Minibinder substitutions on a RimJ/RimL family N-acetyltransferase

The target is a RimJ/RimL family protein N-acetyltransferase from Micromonosporaceae, and the chain used here may be only one domain of it. Enzymes of this family transfer an acetyl group from acetyl-CoA to an amine on a protein.

Target sequence: MTLELPLATERLDLRAFTTADLDDVHAYRSLPEVVAYLYWGAQTREQVEAKLAEDATLTDLRGDKGAKLAVVERESGTVIGEVSVFGFSPELRSAEIGYVFHPAHGGKGYASEAVRALLRAAFEDHGLHRVFARCDFDNAASWRLMERIGMRREAKFLRNEIMPYSKDRPDPWTTELVYALLDEEWTGS

The binder is a minibinder of 66 residues. It meets the target mainly through its first helix, its third helix and the short loop that ends the chain.

Starting design: MEDFDNAVNQIFVLLRKGVKDKEDEDFLKDVLSRMEKAGDYSGITEEEQKKLKEVFHKYDYKFDRA

Predicted complex (target, then binder):
């Protein structure tokens, strides 16, 4: 069963990207603070345009590249961020998630609301057993978000990564966290 | 094409997280060795740069994170 889009919440729609999203998506993917803890750098408008054409096709959670959904604030129609689900294992009923949000829209509970909608689809509509996520230990906003939505810290991999932001430091090693949630732990909230 | 330092880092990320196809893994290891030795893109051919871009696109989702 494919994703039935949009995934609607009180204030948000999670939907497939379209090429009309270019300005909104560039607005957050071009910001150094947005990509600070990610494996990719701030994107130029041309890079966003090229990636967006491909992102718009990523609507199948079970597909080889998974799904990537625009998070739309319904009242304004603005794309304020994105969520992804990838690495689906049919044998284990397991997948990884990621997310990116424009900081100008922070402090309103939108990130939590969006991620909960993705988790609802994963657990309730697609029967996943386990969902997990990875983040940088220094990205406190991200792991606090995961704790607020009820995910459990399962791992702290001490000094296991060298990230783009850290590679030129005298001590470049960073620490990765793994958070997870099981279907038996999902409460639907 | 990605900035050279970012491209080298992305190859390392893919090799650590694992890639599905053995041929892609072998290609990444081979070009990484020559790119690191040269210190810029002159260590690999234009054809290899195009293939590297294709491999990055194929595994783009591996760069997603929370």
């Amino acid at each position: 069963m494919t994703l039935e889009l949009p995934l609607a919440t009180e204030r948000l729609d999670l939907r497939a990207f379209t090429t009309a999203d270019l300005d909104d998506v560039h607005a957050y993917r071009s910001l150094p603070e947005v990509v600070a803890y990610l494996y990719w750098g701030a994107q130029t408008r041309e890079q966003v345009e090229a990636k967006l054409a491909e992102d718009a096709t990523l609507t199948d959670l079970r597909g080889d590249k998974g799904a990537k959904l625009a998070v739309v604030e319904r009242e304004s129609g603005t794309v304020i961020g994105e969520v992804s689900v990838f690495g689906f294992s049919p044998e284990l009923r397991s997948a990884e998630i990621g997310y990116v949000f424009h900081p100008a829209h922070g402090g309103k509970g939108y990130a939590s609301e969006a991620v909960r909608a993705l988790l609802r689809a994963a657990f309730e509509d697609h029967g996943l057993h386990r969902v997990f996520a990875r983040c940088d230990f220094d990205n406190a906003a991200s792991w606090r978000l995961m704790e607020r939505i009820g995910m459990r810290r399962e791992a702290k991999f001490l000094r296991n990564e060298i990230m783009p932001y850290s590679k030129d430091r005298p001590d470049p090693w960073t620490t990765e966290l793994v958070y997870a949630l099981l279907d038996e732990e999902w409460t639907g909230s | 094409m990605e900035d050279f330092d970012n491209a080298v880092n992305q190859i390392f990320v893919l090799l650590r997280k694992g890639v599905k196809d053995k041929e892609d893994e072998d290609f990444l290891k081979d070009v990484l060795s020559r790119m690191e030795k040269a210190g810029d893109y002159s260590g690999i051919t234009e054809e290899e740069q195009k293939k590297l871009k294709e491999v990055f696109h194929k595994y783009d989702y591996k760069f997603d994170r929370a």

The site on the target is mixed. Tyr37 to Trp40 form an exposed loop, and a second loop, Asn160 to Ser166, offers Ile162, Met163, Pro164 and Tyr165. Between them lie charged residues of both signs, including Lys51, Glu54, Lys65, Lys68, Arg134, Glu161 and Glu176, with Phe86 and Tyr99 as greasy patches on nearby strands.

Every structure and every outcome below is computed by modelling, not measured at the bench. Each variant is compared with the reference, meaning the best design so far.

1. What does p.Asn9Arg do on the binder's first helix? It brings a large predicted gain, and the variant becomes the reference. Asn9 makes only faint contact with the target's Ile162 and Pro164, whereas Arg9 rests firmly against Ile162. The longer side chain probably covers more of this loop than the short asparagine can.

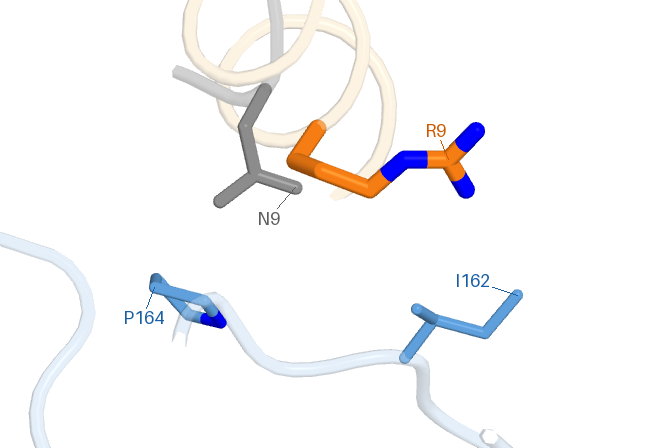
Close-up of p.Asn9Arg near target residues Ile162 and Pro164, with the old side chain in gray, the new one in orange and the target in blue. The close-ups each come from a single predicted structure, whose polar contacts are dashed; the text follows the consensus of the predictions, so the two can differ.

2. How does the third helix respond to p.Tyr61Asn? The substitution is predicted to be severely damaging, so the reference stays. Tyr61 lies against the target's Lys65 and Phe86, while the model cannot place Asn61 with confidence. A likely reason is the loss of the aromatic ring, which a small polar side chain cannot replace.

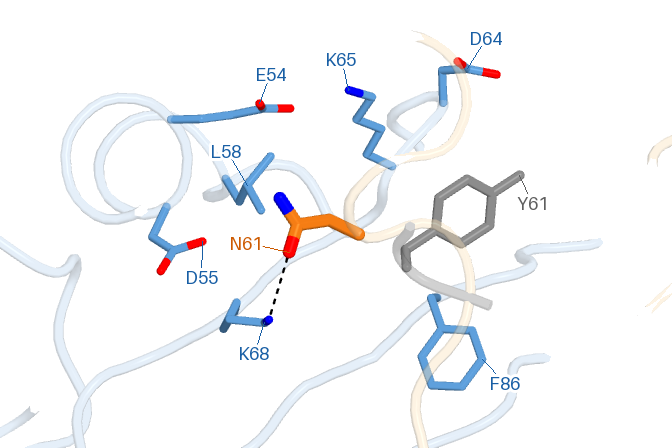
Close-up of p.Tyr61Asn, with target residues including Lys65 and Phe86.

3. Near the start of the first helix, what follows from p.Asn6Thr? The variant scores above the reference and replaces it. Asn6 has little more than a brush with the target's Lys167, but Thr6 settles against Pro164. Threonine's methyl group probably suits a proline surface better than asparagine's amide does.

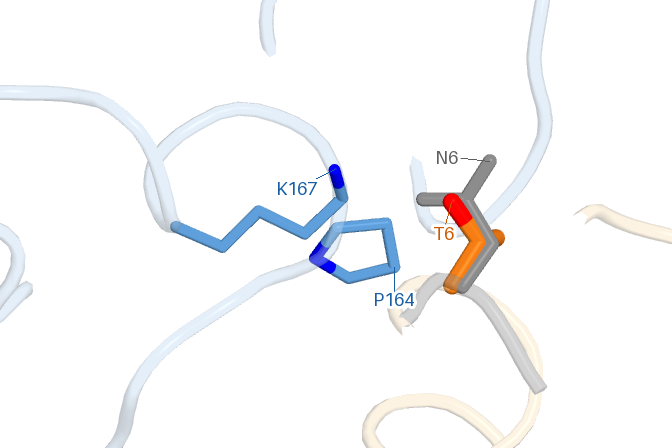
Close-up of p.Asn6Thr with target residues Pro164 and Lys167.

4. Can the reference absorb p.Arg9Gly + p.Gln10Met + p.Asp60Gln + p.Asp64Ser? Together they are predicted to impair binding, and the reference is kept. Gly9 gives up the packing on Ile162 and Met163, and Met10 loses a hydrogen bond to the backbone of Tyr39. Gln60 trades a salt bridge with the target's Lys65 for a hydrogen bond to Lys68. Ser64 still touches Phe86 but no longer pairs with Lys68 or Ser84. With four changes at once, the loss cannot be assigned to any one of them.

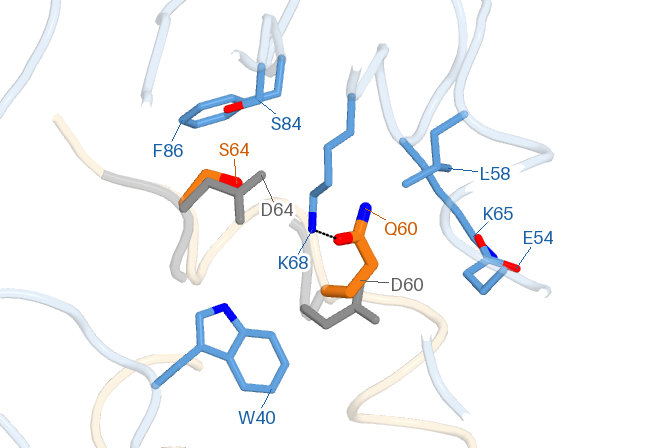
Close-up of p.Asp60Gln and p.Asp64Ser, with target residues including Lys65, Lys68, Ser84 and Phe86.

5. What if the charge in the closing loop is reversed, with p.Asp64Lys? This variant falls far behind in the prediction and is not carried forward. Asp64 forms a salt bridge with the target's Lys68, hydrogen-bonds to Ser84 and lies against Phe86; the pose of Lys64 is uncertain. Repulsion between two lysines is a plausible cause.

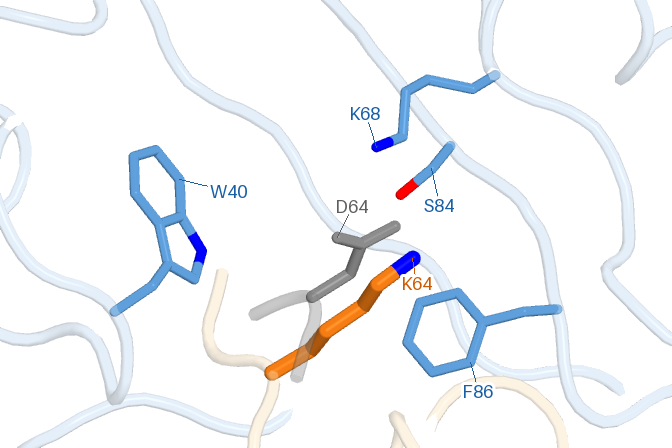
Close-up of p.Asp64Lys with target residues Trp40, Lys68, Ser84 and Phe86.

6. Does p.Val13Phe, in the middle of the first helix, suit the target's Tyr39? It scores far below the reference, which stands. Both Val13 and Phe13 pack on Tyr39, so the direct contact does not explain the drop. Nearby, Arg9 loses its packing on Met163 and Arg16 its salt bridge with Glu176. The larger ring may crowd its surroundings, though that is only an inference.

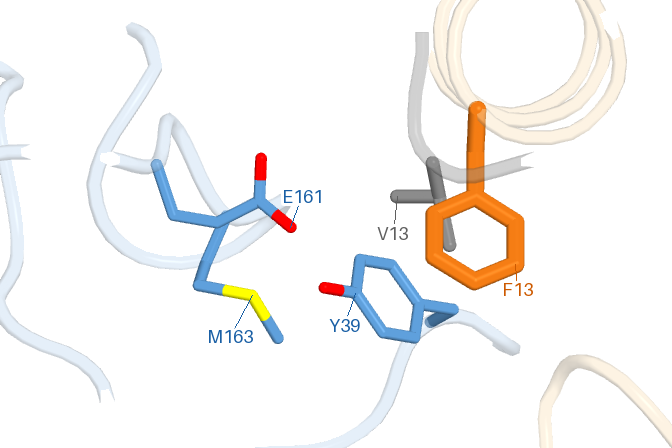
Close-up of p.Val13Phe with target residues Tyr39, Glu161 and Met163.

7. What comes of p.Arg16Lys + p.Asp64Asn, one on the first helix and one in the closing loop? The pair comes out ahead in the prediction and becomes the reference. Lys16 keeps the salt bridges that Arg16 makes with the target's Glu161 and Glu176. Asn64 replaces the salt bridge to Lys68 with a hydrogen bond and still packs on Phe86. These contacts do not account for the gain, and neither substitution can be credited alone.

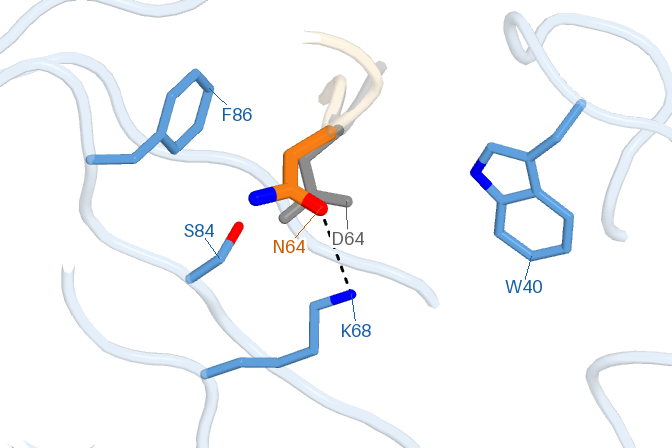
Close-up of p.Asp64Asn with target residues Trp40, Lys68, Ser84 and Phe86.

8. Is the acid at position 60 of the third helix replaceable, as in p.Asp60Thr? The variant scores below the reference, so Asp60 is retained. Asp60 forms salt bridges with the target's Lys51 and Lys65, despite sitting close to the like-charged Glu54. Thr60 only grazes Glu54 and Lys65. The missing negative charge probably matters here, since two lysines lie within its reach.

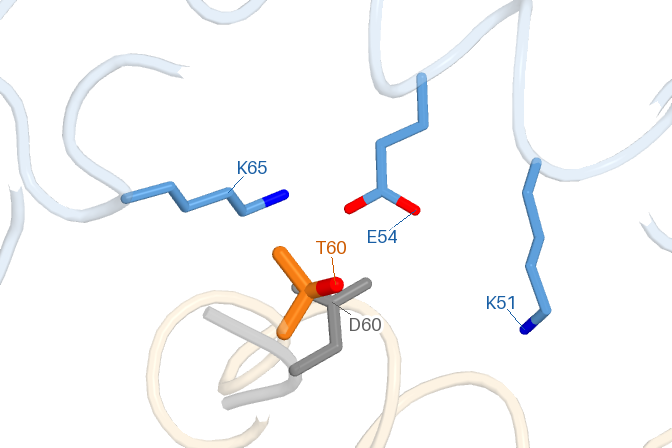
Close-up of p.Asp60Thr with target residues Lys51, Glu54 and Lys65.

9. How do p.Asp3Pro + p.Asp5Glu + p.Gln10Leu + p.Phe12Tyr fare together at the front of the binder? They are predicted to improve binding, and all four are carried forward. Positions 3 and 12 have no steady target contact before or after. Glu5 lets go of Lys167, which Asp5 held by a salt bridge. Leu10 gives up a hydrogen bond to the backbone of Tyr39 and packs on Pro164 instead, a sensible match between two nonpolar groups. Glu2 also gains contact with Tyr165, but the variant does not show which substitution helps.

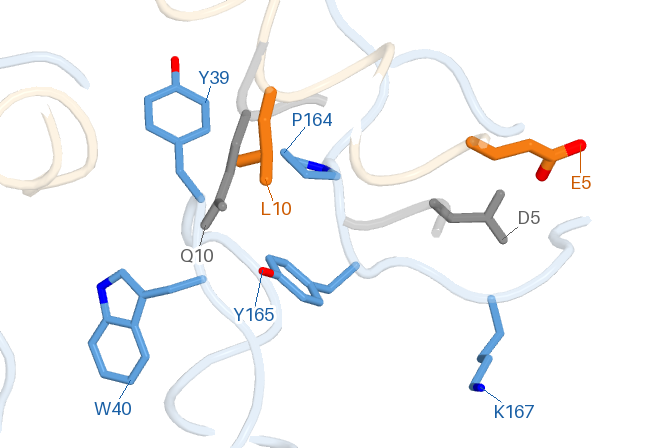
Close-up of p.Asp5Glu and p.Gln10Leu, with target residues including Tyr39, Pro164, Tyr165 and Lys167.

10. Would the smaller side chain of p.Asn64Ser do the same job in the closing loop? It is predicted to be tolerated, scoring level with the reference, which remains unchanged. Asn64 hydrogen-bonds to the target's Lys68 and packs on Phe86, and Ser64 keeps only the packing. That hydrogen bond therefore seems to add little in the prediction.

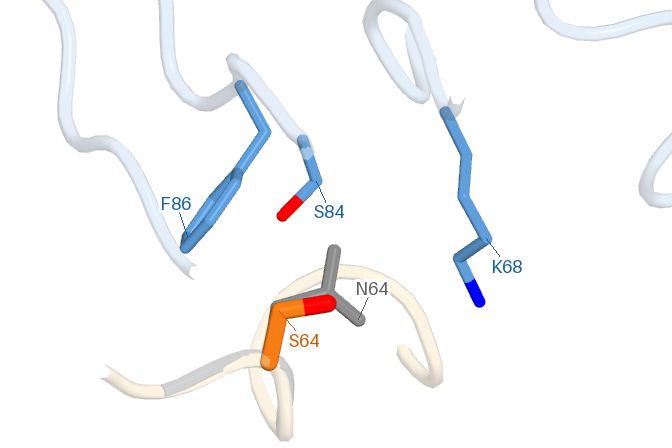
Close-up of p.Asn64Ser with target residues Lys68, Ser84 and Phe86.

11. What happens with p.Thr6Asn + p.Arg9Asn + p.Asp60Gln + p.Asn64Asp? The combination brings a large predicted loss and is set aside. Asn6 keeps only a faint touch on Pro164, and Asn9 loses both Ile162 and a hydrogen bond to the backbone of Met163. Gln60 swaps two salt bridges, to Lys51 and Lys65, for one hydrogen bond to Lys51. Asp64 recovers its salt bridge with Lys68 and its hydrogen bond to Ser84, yet this does not rescue the variant. The share of each change is unresolved.

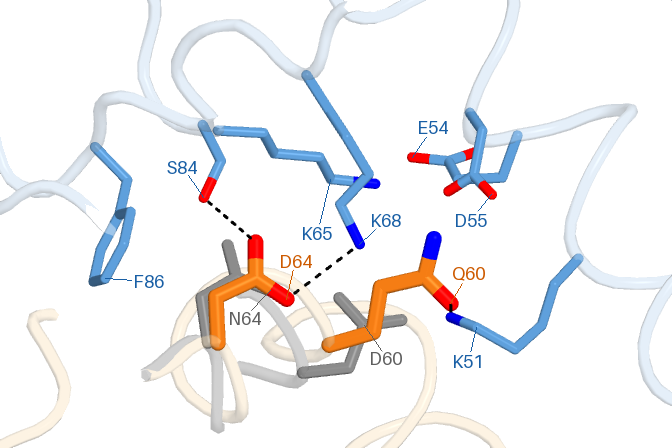
Close-up of p.Asp60Gln and p.Asn64Asp, with target residues including Lys51, Lys65, Lys68 and Ser84.

12. Is there room for p.Ala66Lys at the very end of the chain? The prediction is strongly damaging, and Ala66 stays. Ala66 packs on the target's Tyr99 and Met146, while its backbone hydrogen-bonds to Arg134 and Ser142. With lysine there, no reliable placement emerges. A long, charged side chain is probably a poor replacement for a small nonpolar one at this spot.

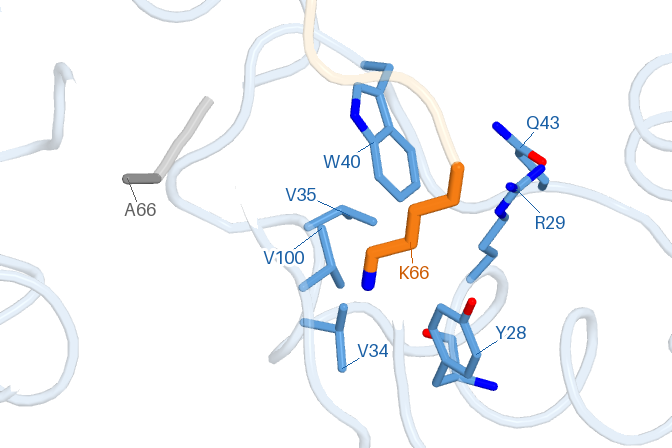
Close-up of p.Ala66Lys, the variant laid onto the earlier design's pose, with target residues including Tyr28, Trp40, Gln43 and Val100.

13. Can a long, charged side chain stand in for the tyrosine, as in p.Tyr61Arg? It scores far below the reference and is dropped. Arg61 still packs on the target's Lys65 and hydrogen-bonds to the backbone of the target's Asp64, but contact with Phe86 is gone. The new hydrogen bond evidently does not make up for the aromatic ring.

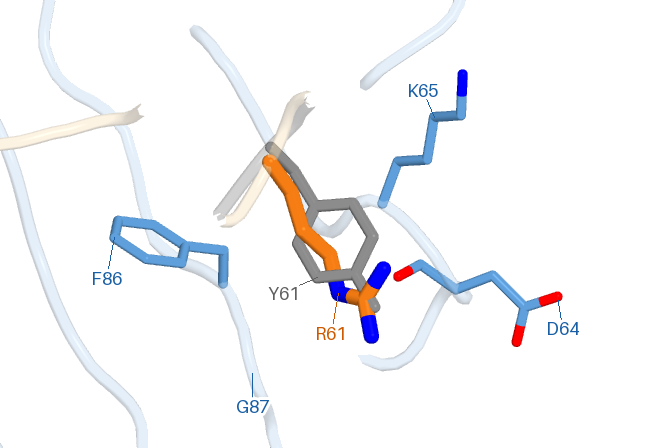
Close-up of p.Tyr61Arg with target residues Asp64, Lys65, Phe86 and Gly87.

14. What do p.Glu2Tyr + p.Tyr61Gly do as a pair? They are predicted to be highly damaging, and the reference holds. Tyr2 has only slight contact with Tyr165, where Glu2 both packs and hydrogen-bonds. Gly61, with no side chain to offer, leaves just traces of contact with Lys65 and Phe86. The loss may owe much to the missing ring, but the pair does not separate the two effects.

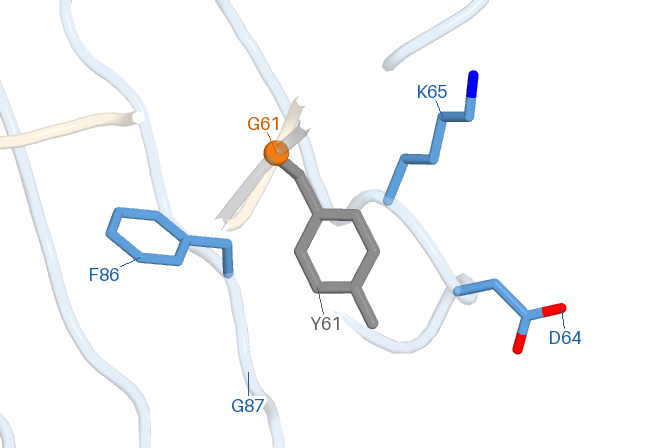
Close-up of p.Tyr61Gly with target residues Asp64, Lys65, Phe86 and Gly87.

15. And p.Glu2Gln + p.His57Ile + p.Tyr61Ser + p.Arg65Lys? This variant lands far behind the reference, which is not replaced. Gln2 loses Tyr165, and Ile57 loses hydrogen bonds to the target's Glu54 and Lys65. Ser61 still packs on Lys65 and Phe86, though without a ring. The binder's Lys65 keeps part of the packing around Arg134 but loses the salt bridge with Glu161 and the contacts with Asp136 and Met163. Which change costs most cannot be told.

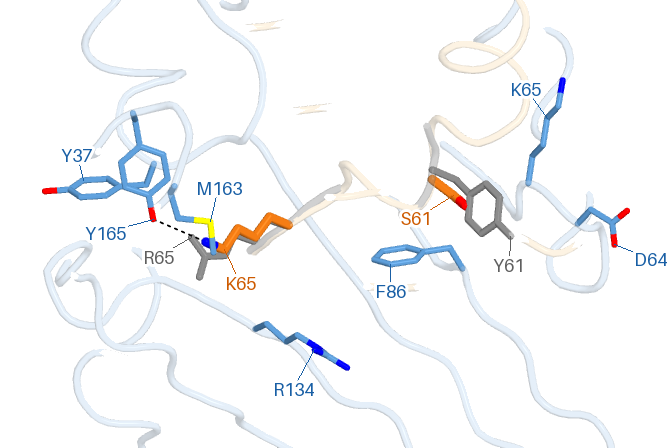
Close-up of p.Tyr61Ser and p.Arg65Lys, with target residues including Lys65, Phe86, Arg134 and Met163.

The best design overall is the variant from paragraph 9, predicted to be far better than the starting design.

Final design: MEPFETAVRLIYVLLKKGVKDKEDEDFLKDVLSRMEKAGDYSGITEEEQKKLKEVFHKYDYKFNRA

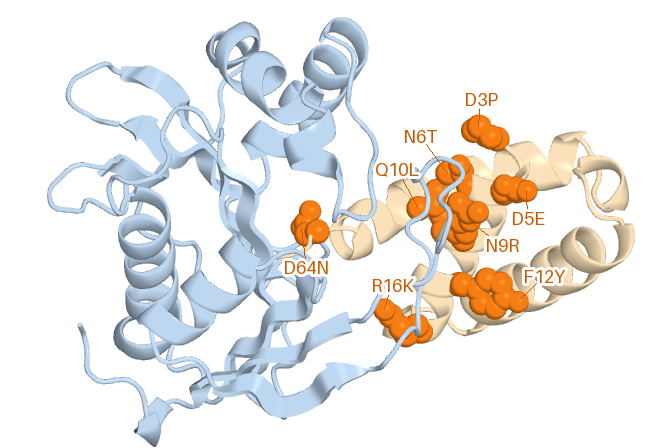
The whole final complex, with the target in pale blue, the binder in pale orange and the side chains that differ from the start shown as orange spheres.

What does this target want from a binder? The predictions favor an aromatic side chain at position 61, against Lys65 and Phe86: asparagine and arginine each fail alone, and glycine and serine appear only in losing combinations. They favor an acid at position 60, facing Lys51 and Lys65. Threonine alone is worse there, and glutamine occurs only in losing groups.

Along the first helix, a long arginine at position 9 and a threonine at position 6 suit the loop around Ile162 and Pro164, each with a gain of its own. Valine at 13 is preferred to phenylalanine beside Tyr39. Leucine at 10 packs well on Pro164, but its own contribution is untested. A positive charge at 16 can pair with Glu161 and Glu176, and both arginine and lysine do so.

In the closing loop, position 64 accepts asparagine or serine equally, and aspartate also forms good contacts, but lysine next to Lys68 is best avoided. Arg65 makes the widest set of contacts, although its replacement is never tested alone. At position 66, the small alanine is favored over lysine.